The starting design was a nanobody that sat against the strands and adjoining loops of a WYL domain-containing protein from Bacillaceae, making contact through CDR2 and CDR3.

Target: MHQLLNRSMIEHLPLEIIYHARDQSISQRLIRVIRMEEACCVAYCYTRKQVRTFRWDGILAVAVFRKNKGTEKRSGA

Starting nanobody: QVQLVESGGGLVQAGDSLRVSCAGSGFISSINLMGWFRQAPGKEREFVASILLSGFALYADSVRGRFTISRDNAESMMYLQMNSLKPEDTAVYYCAADSDFEVDLQDEKSFTYWGQGTQVTVSS

The predicted pose of the binder on its target:
Amino acid sequence: MHQLLNRSMIEHLPLEIIYHARDQSISQRLIRVIRMEEACCVAYCYTRKQVRTFRWDGILAVAVFRKNKGTEKRSGA
Amino acid sequence: QVQLVESGGGLVQAGDSLRVSCAGSGFISSINLMGWFRQAPGKEREFVASILLSGFALYADSVRGRFTISRDNAESMMYLQMNSLKPEDTAVYYCAADSDFEVDLQDEKSFTYWGQGTQVTVSS
């Protein structure tokens, strides 16, 4: 998990995550890691089209996004 | 609980600089997210800039390169340095904050605590 997040930050690699939010919702997010901090991960969330922080303990799963590798869209359709 | 008070607003000419400040009181020693929003007459409140406890800062496109957000965690202060001011920057500027480490840095819904606002007026 940590190794993929670090690669996302260094290589600008999009990742898919399964995230358990504080309100107990579970969602799949497409992100690009900007900065790794002690308490959280700062990332651009393609799903929300916003920069967001993700709690480390909320990230349940991480995988490399495989569709068209390197998709960097700020807004989706 | 947490209270935020803005200061430093005023009337300036286009091209001038102005610094607005936000003083925090109450229990804010661990406030992670702080930011500035603004609201012009007849418009919705909009994001200006935000900054994390770590110093990571984010800016709206309309102010990038002209405005600089900073914070002094020891003094519980946040600042917005506004350079090259334009009439379009005229608005009430609001200080806002939140203690959560799960936040959208640009979304006003992520900010729990709000100040009363300070008026900035830029005449041409």
């Amino acid at each position: 998990m940590h190794q993929l997040l670090n690669r996302s930050m260094i290589e600008h690699l999009p990742l898919e995550i399964i995230y358990h939010a504080r309100d107990q919702s579970i969602s799949q997010r497409l992100i690009r890691v900007i900065r790794m901090e002690e308490a959280c991960c700062v990332a651009y969330c393609y799903t929300r089209k916003q920069v967001r922080t993700f709690r480390w303990d909320g990230i349940l799963a991480v995988a490399v996004f495989r569709k068209n590798k390197g998709t960097e869209k700020r807004s989706g359709a | 609980q947490v209270q935020l008070v803005e200061s430093g607003g005023g009337l300036v000419q286009a091209g001038d600089s102005l610094r607005v400040s936000c003083a925090g009181s109450g229990f804010i020693s661990s406030i992670n997210l702080m930011g500035w929003f603004r609201q012009a007459p007849g418009k919705e409140r909009e994001f200006v800039a935000s900054i994390l406890l770590s110093g990571f800062a984010l800016y709206a496109d309309s102010v990038r390169g002209r405005f600089t957000i900073s914070r002094d965690n020891a003094e519980s202060m946040m600042y917005l340095q506004m350079n090259s001011l334009k009439p379009e920057d005229t608005a009430v500027y609001y200080c806002a904050a939140d203690s959560d480490f799960e936040v959208d840095l640009q979304d006003e819904k992520s900010f729990t605590y709000w100040g009363q606002g300070t008026q900035v007026t830029v005449s041409s």

Residues are numbered sequentially along each chain, not by an antibody scheme. The structures were computed, and every change in binding described here is a prediction rather than a measurement.

From CDR2, Leu52 and Phe56 rested on the target's Val42, Leu58 on its Val51, and Ser54 hydrogen-bonded to its Glu37. CDR3 ran from Asp100 to Leu105 across an arginine-rich surface, pairing its backbone with the target strand that carries Val51 and Thr53.

The mutant Ser54→Ile made the modelled interaction much weaker. The CDR2 serine had hydrogen-bonded to Glu37 in a target loop, and with isoleucine the nanobody could not be placed reliably. A branched hydrocarbon offers a carboxylate no hydrogen bond, which may explain the loss.

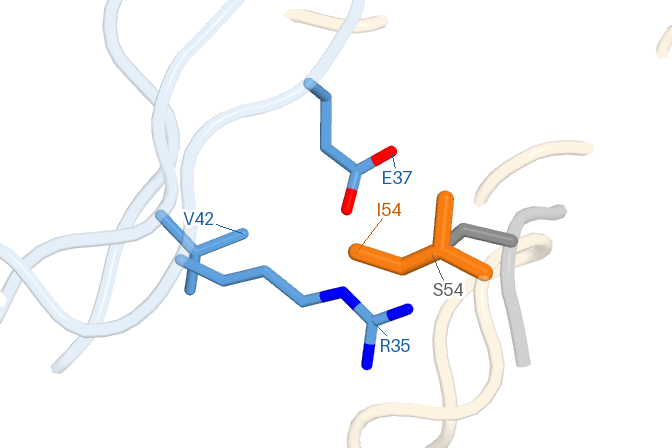
Ser54→Ile near the target's Arg35, Glu37 and Val42, with the old side chain gray, the new one orange and target residues blue. Each close-up shows one of several predicted models, with close polar atoms joined by dashes; the text follows the consensus of the predictions, so the two can differ.

Asp100→Gln, in CDR3, was predicted to be damaging. The aspartate had lain against the target's Arg22 and formed a salt bridge with it, whereas the mutant had no dependable binding mode. Glutamine is polar but neutral, so the missing charge was a likely cause.

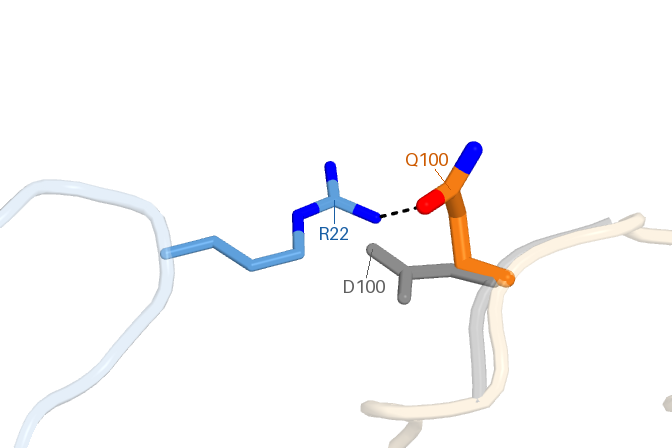
Asp100→Gln beside the target's Arg22.

Leu105→Glu was expected to reduce affinity sharply. This CDR3 leucine had packed against the target's Val51 and Arg52 while making a main-chain hydrogen bond to Val51. The glutamate gave no trustworthy complex. Despite the nearby arginine, the site seemed to need a nonpolar side chain.

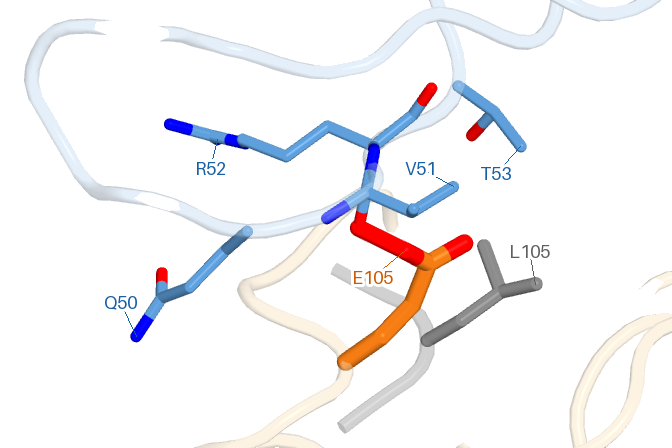
Leu105→Glu with the target's Gln50, Val51, Arg52 and Thr53.

With Phe56→Leu, the modelled interaction became far weaker. The CDR2 ring had covered the target's Ile34, Arg35 and Val42, and the mutant's position on the target was uncertain. Leucine is hydrophobic too, but probably lacked the broad, flat face needed to span this patch.

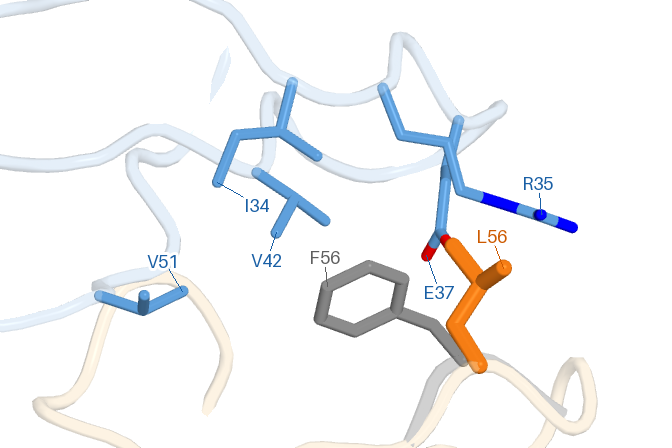
Phe56→Leu, laid onto the earlier design's pose, with the target's Ile34, Arg35, Glu37, Val42 and Val51.

Ser54→Ala was predicted to be severely damaging. Again the partner for the target's Glu37 was gone, and no convincing arrangement emerged. Since alanine is small, bulk alone could hardly explain both results at this position; the common factor was the missing hydroxyl.

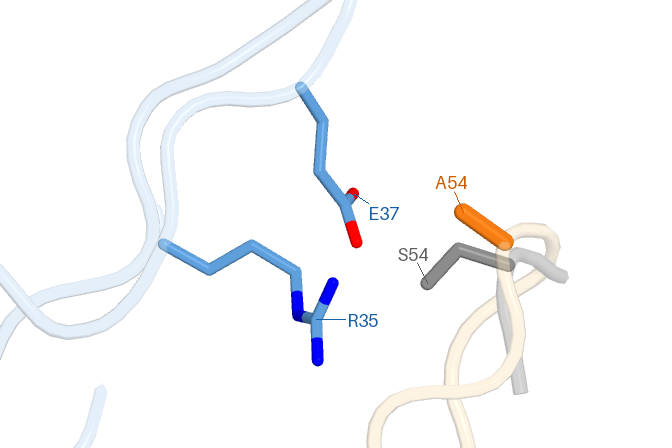
Ser54→Ala next to the target's Arg35 and Glu37.

Asn32→Phe, in CDR1, was predicted to be advantageous, and this mutant replaced the starting design as the incumbent. The asparagine had made no consistent contact, but the ring reached the target's Cys40 and Thr53, while the nanobody's Phe101 let go of Cys40. A larger nonpolar group apparently drew CDR1 into the interface.

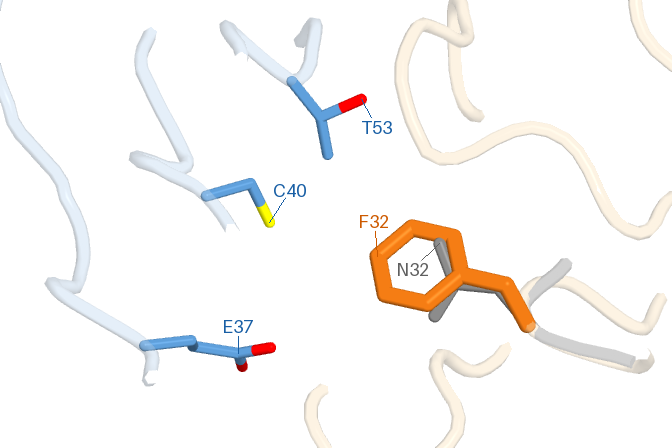
Asn32→Phe facing the target's Glu37, Cys40 and Thr53.

On that background, Gln106→Arg was expected to reduce affinity. The CDR3 glutamine had only grazed the target's Gln50 and Val51. Arginine packed against Val51, and the nanobody's Phe101 picked up Cys40 and Arg55. However, its Val103 lost the backbone hydrogen bonds to Thr53 and its Asp104 the salt bridge to Arg48. Adding positive charge near a basic surface may have unsettled the loop.

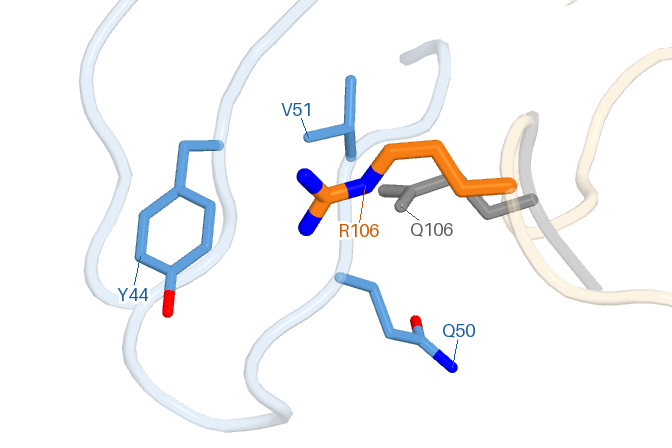
Gln106→Arg alongside the target's Tyr44, Gln50 and Val51.

Phe101→Leu strengthened the modelled interaction and was carried forward with Phe32. Like the phenylalanine, the leucine touched the target's Ala39 and hydrogen-bonded through its backbone to Thr53. Those unchanged contacts did not explain the gain, though a smaller side chain may have fitted more easily with Phe32 on the same part of the target.

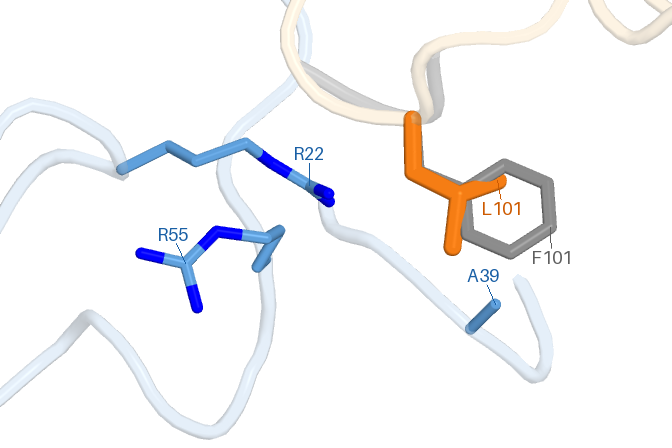
Phe101→Leu among the target's Arg22, Ala39 and Arg55.

Val103→Leu made the modelled interaction weaker than the incumbent's. This CDR3 position kept its backbone hydrogen bonds to the target's Thr53 but no longer packed against it. The nanobody's Leu105 exchanged Arg52 for Thr53, and its Glu102 gained packing on Arg55. The longer side chain may have been awkward so close to the paired backbones.

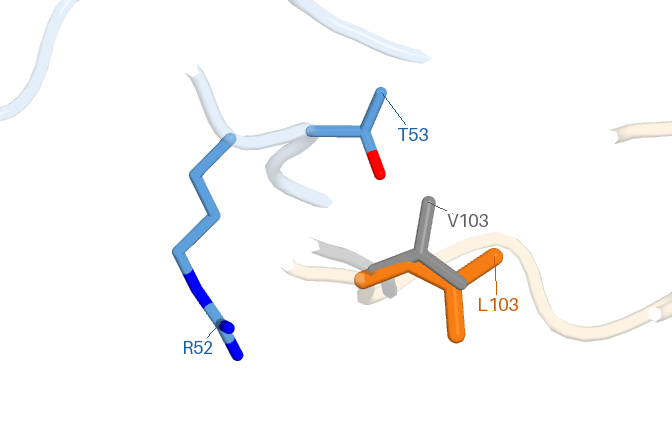
Val103→Leu by the target's Arg52 and Thr53.

For Phe56→Met, the prediction was a large drop in affinity. Methionine still reached the target's Arg35 and Val42 but missed Ile34. Together with the leucine result, this suggested that an aliphatic chain could not stand in for the aromatic ring.

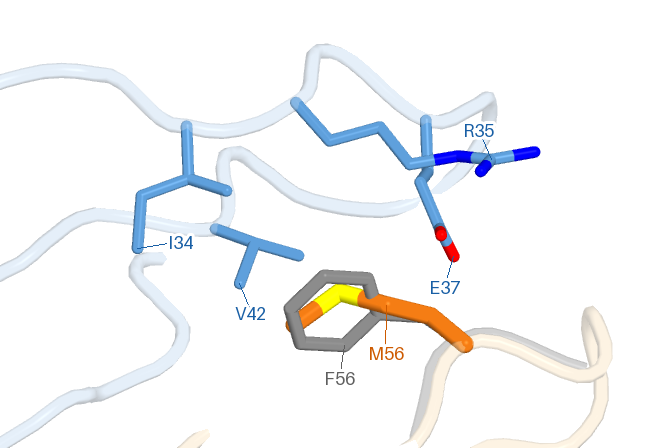
Phe56→Met with the target's Ile34, Arg35, Glu37 and Val42.

Val103→Ala was predicted to be tolerated, without a gain, so valine stayed. Alanine kept the backbone bonds to the target's Thr53 and lost the packing, with the same shifts at the nanobody's Glu102 and Leu105 that leucine had caused. The contacts therefore could not separate the two mutants, but the outcomes suggested that extra bulk cost more than lost packing.

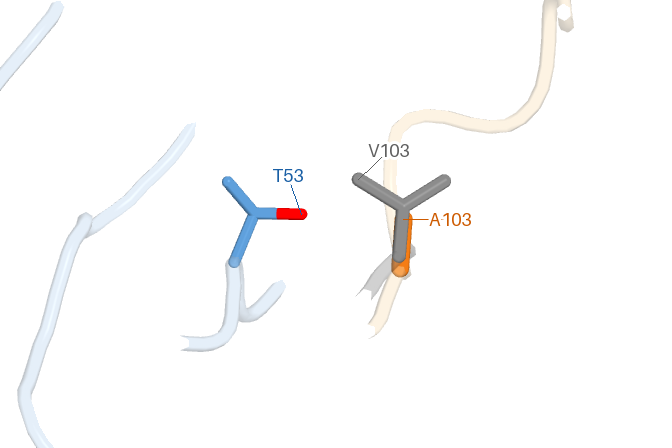
Val103→Ala beside the target's Thr53.

Glu102→Leu was expected to reduce affinity greatly. In the incumbent, this CDR3 glutamate hydrogen-bonded to the target's Tyr19 and the backbone of Arg22, packed on Tyr19 and Ala21, and formed salt bridges with Arg52 and Arg55. With leucine, no reliable complex was found. A hydrocarbon could replace none of those polar links and presumably left the site unsatisfied.

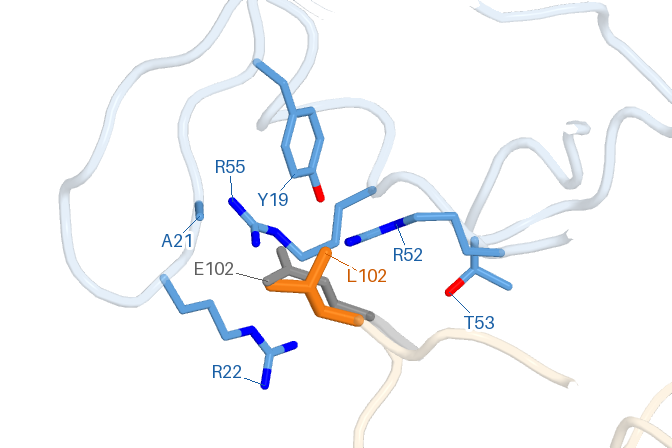
Glu102→Leu amid the target's Tyr19, Ala21, Arg22, Arg52, Thr53 and Arg55.

Asp104→Glu left the modelled interaction about the same and was not kept. The longer acid preserved the packing against the target's Gln50 and Arg52 and the salt bridge to Arg48, but dropped the one to Arg52. That ion pair seemed to contribute little.

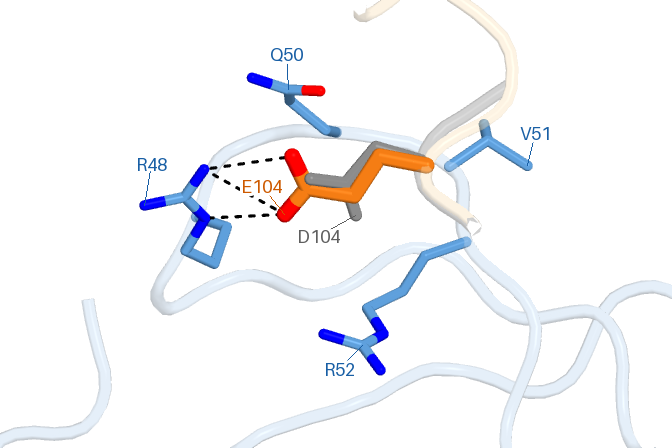
Asp104→Glu near the target's Arg48, Gln50, Val51 and Arg52.

Asp104→Val was expected to enhance affinity, and it joined Phe32 and Leu101 in the incumbent. Valine gave up the salt bridges entirely but still packed against the target's Gln50 and Arg52. The nanobody's Gln106 now settled on Gln50 and hydrogen-bonded to the Val51 backbone, while Phe32 lost Cys40 and Leu101 lost Ala39. Valine favors an extended backbone, which may have suited this strand-like stretch better than a charge did.

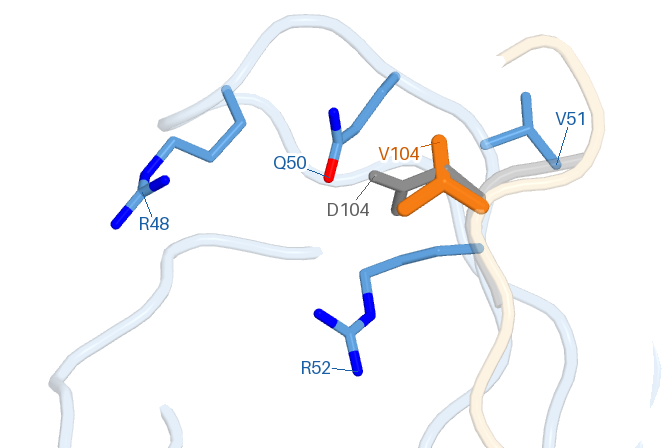
Asp104→Val with the target's Arg48, Gln50, Val51 and Arg52.

Gln106→Gly was predicted to be tolerated, and the incumbent stood. Glycine retained neither the packing on the target's Gln50 nor the hydrogen bond to Val51. Those contacts thus appeared dispensable, and were unlikely to be the main reason for the gain from Val104.

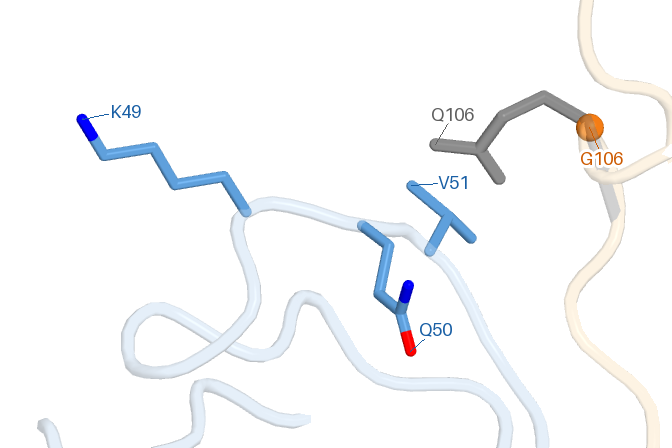
Gln106→Gly next to the target's Lys49, Gln50 and Val51.

Leu105→Glu, now made on the current incumbent, left the modelled interaction far weaker. Leucine had still been packing on the target's Val51 and Arg52 and pairing with the Val51 backbone, and glutamate again gave no credible placement. The apparent need for a nonpolar residue had persisted even with the neighboring acid at 104 removed.

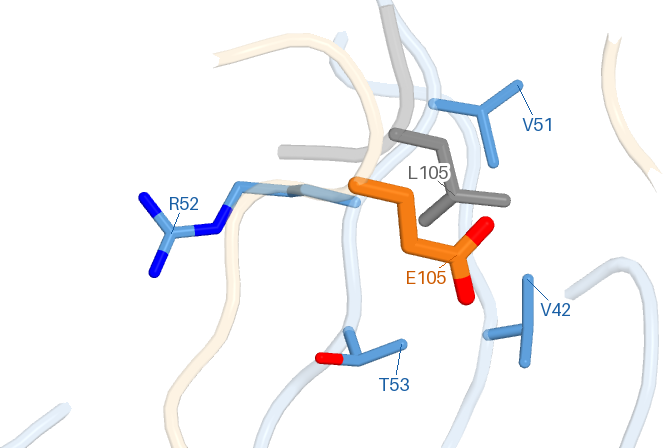
Leu105→Glu with the target's Val42, Val51, Arg52 and Thr53.

The best design overall was Asn32→Phe/Phe101→Leu/Asp104→Val. It was predicted to bind far more strongly than the starting nanobody, with a confidently modelled interface.

Final nanobody: QVQLVESGGGLVQAGDSLRVSCAGSGFISSIFLMGWFRQAPGKEREFVASILLSGFALYADSVRGRFTISRDNAESMMYLQMNSLKPEDTAVYYCAADSDLEVVLQDEKSFTYWGQGTQVTVSS

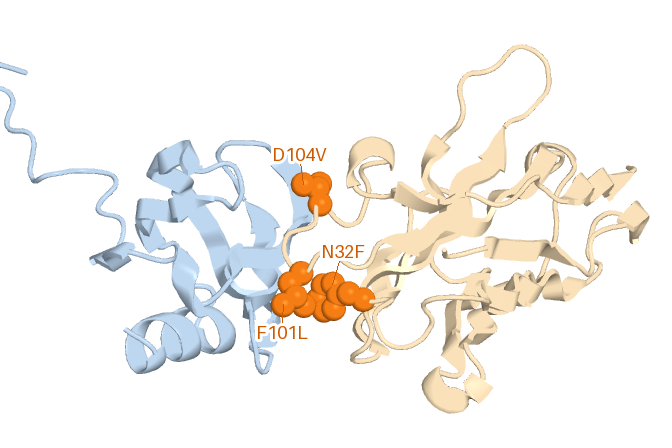
The whole final complex, with the target pale blue, the nanobody pale orange and the side chains that differ from the start as orange spheres.

Taken together, the predictions favored a binder that laid CDR3 along the target's Val51 and Thr53 with its backbone hydrogen bonds intact. They favored acids at particular sites: Glu102 among the target's Tyr19, Arg22 and Arg55, and Asp100 against Arg22. The rest of that loop did best with nonpolar residues: leucine at 101, a small valine or alanine at 103, valine at 104 and leucine at 105. Outside CDR3, the preferences were a serine hydroxyl at 54 for the target's Glu37, an aromatic ring at 56 over Ile34, Arg35 and Val42, and phenylalanine at 32 against Thr53.

The changes they disfavored were neutralizing the binder's 100 or 102, losing the hydroxyl at 54 or the ring at 56, enlarging 103, and placing glutamate at 105 or arginine at the otherwise forgiving 106. A nearby target arginine was not, on its own, a reason to choose an acid.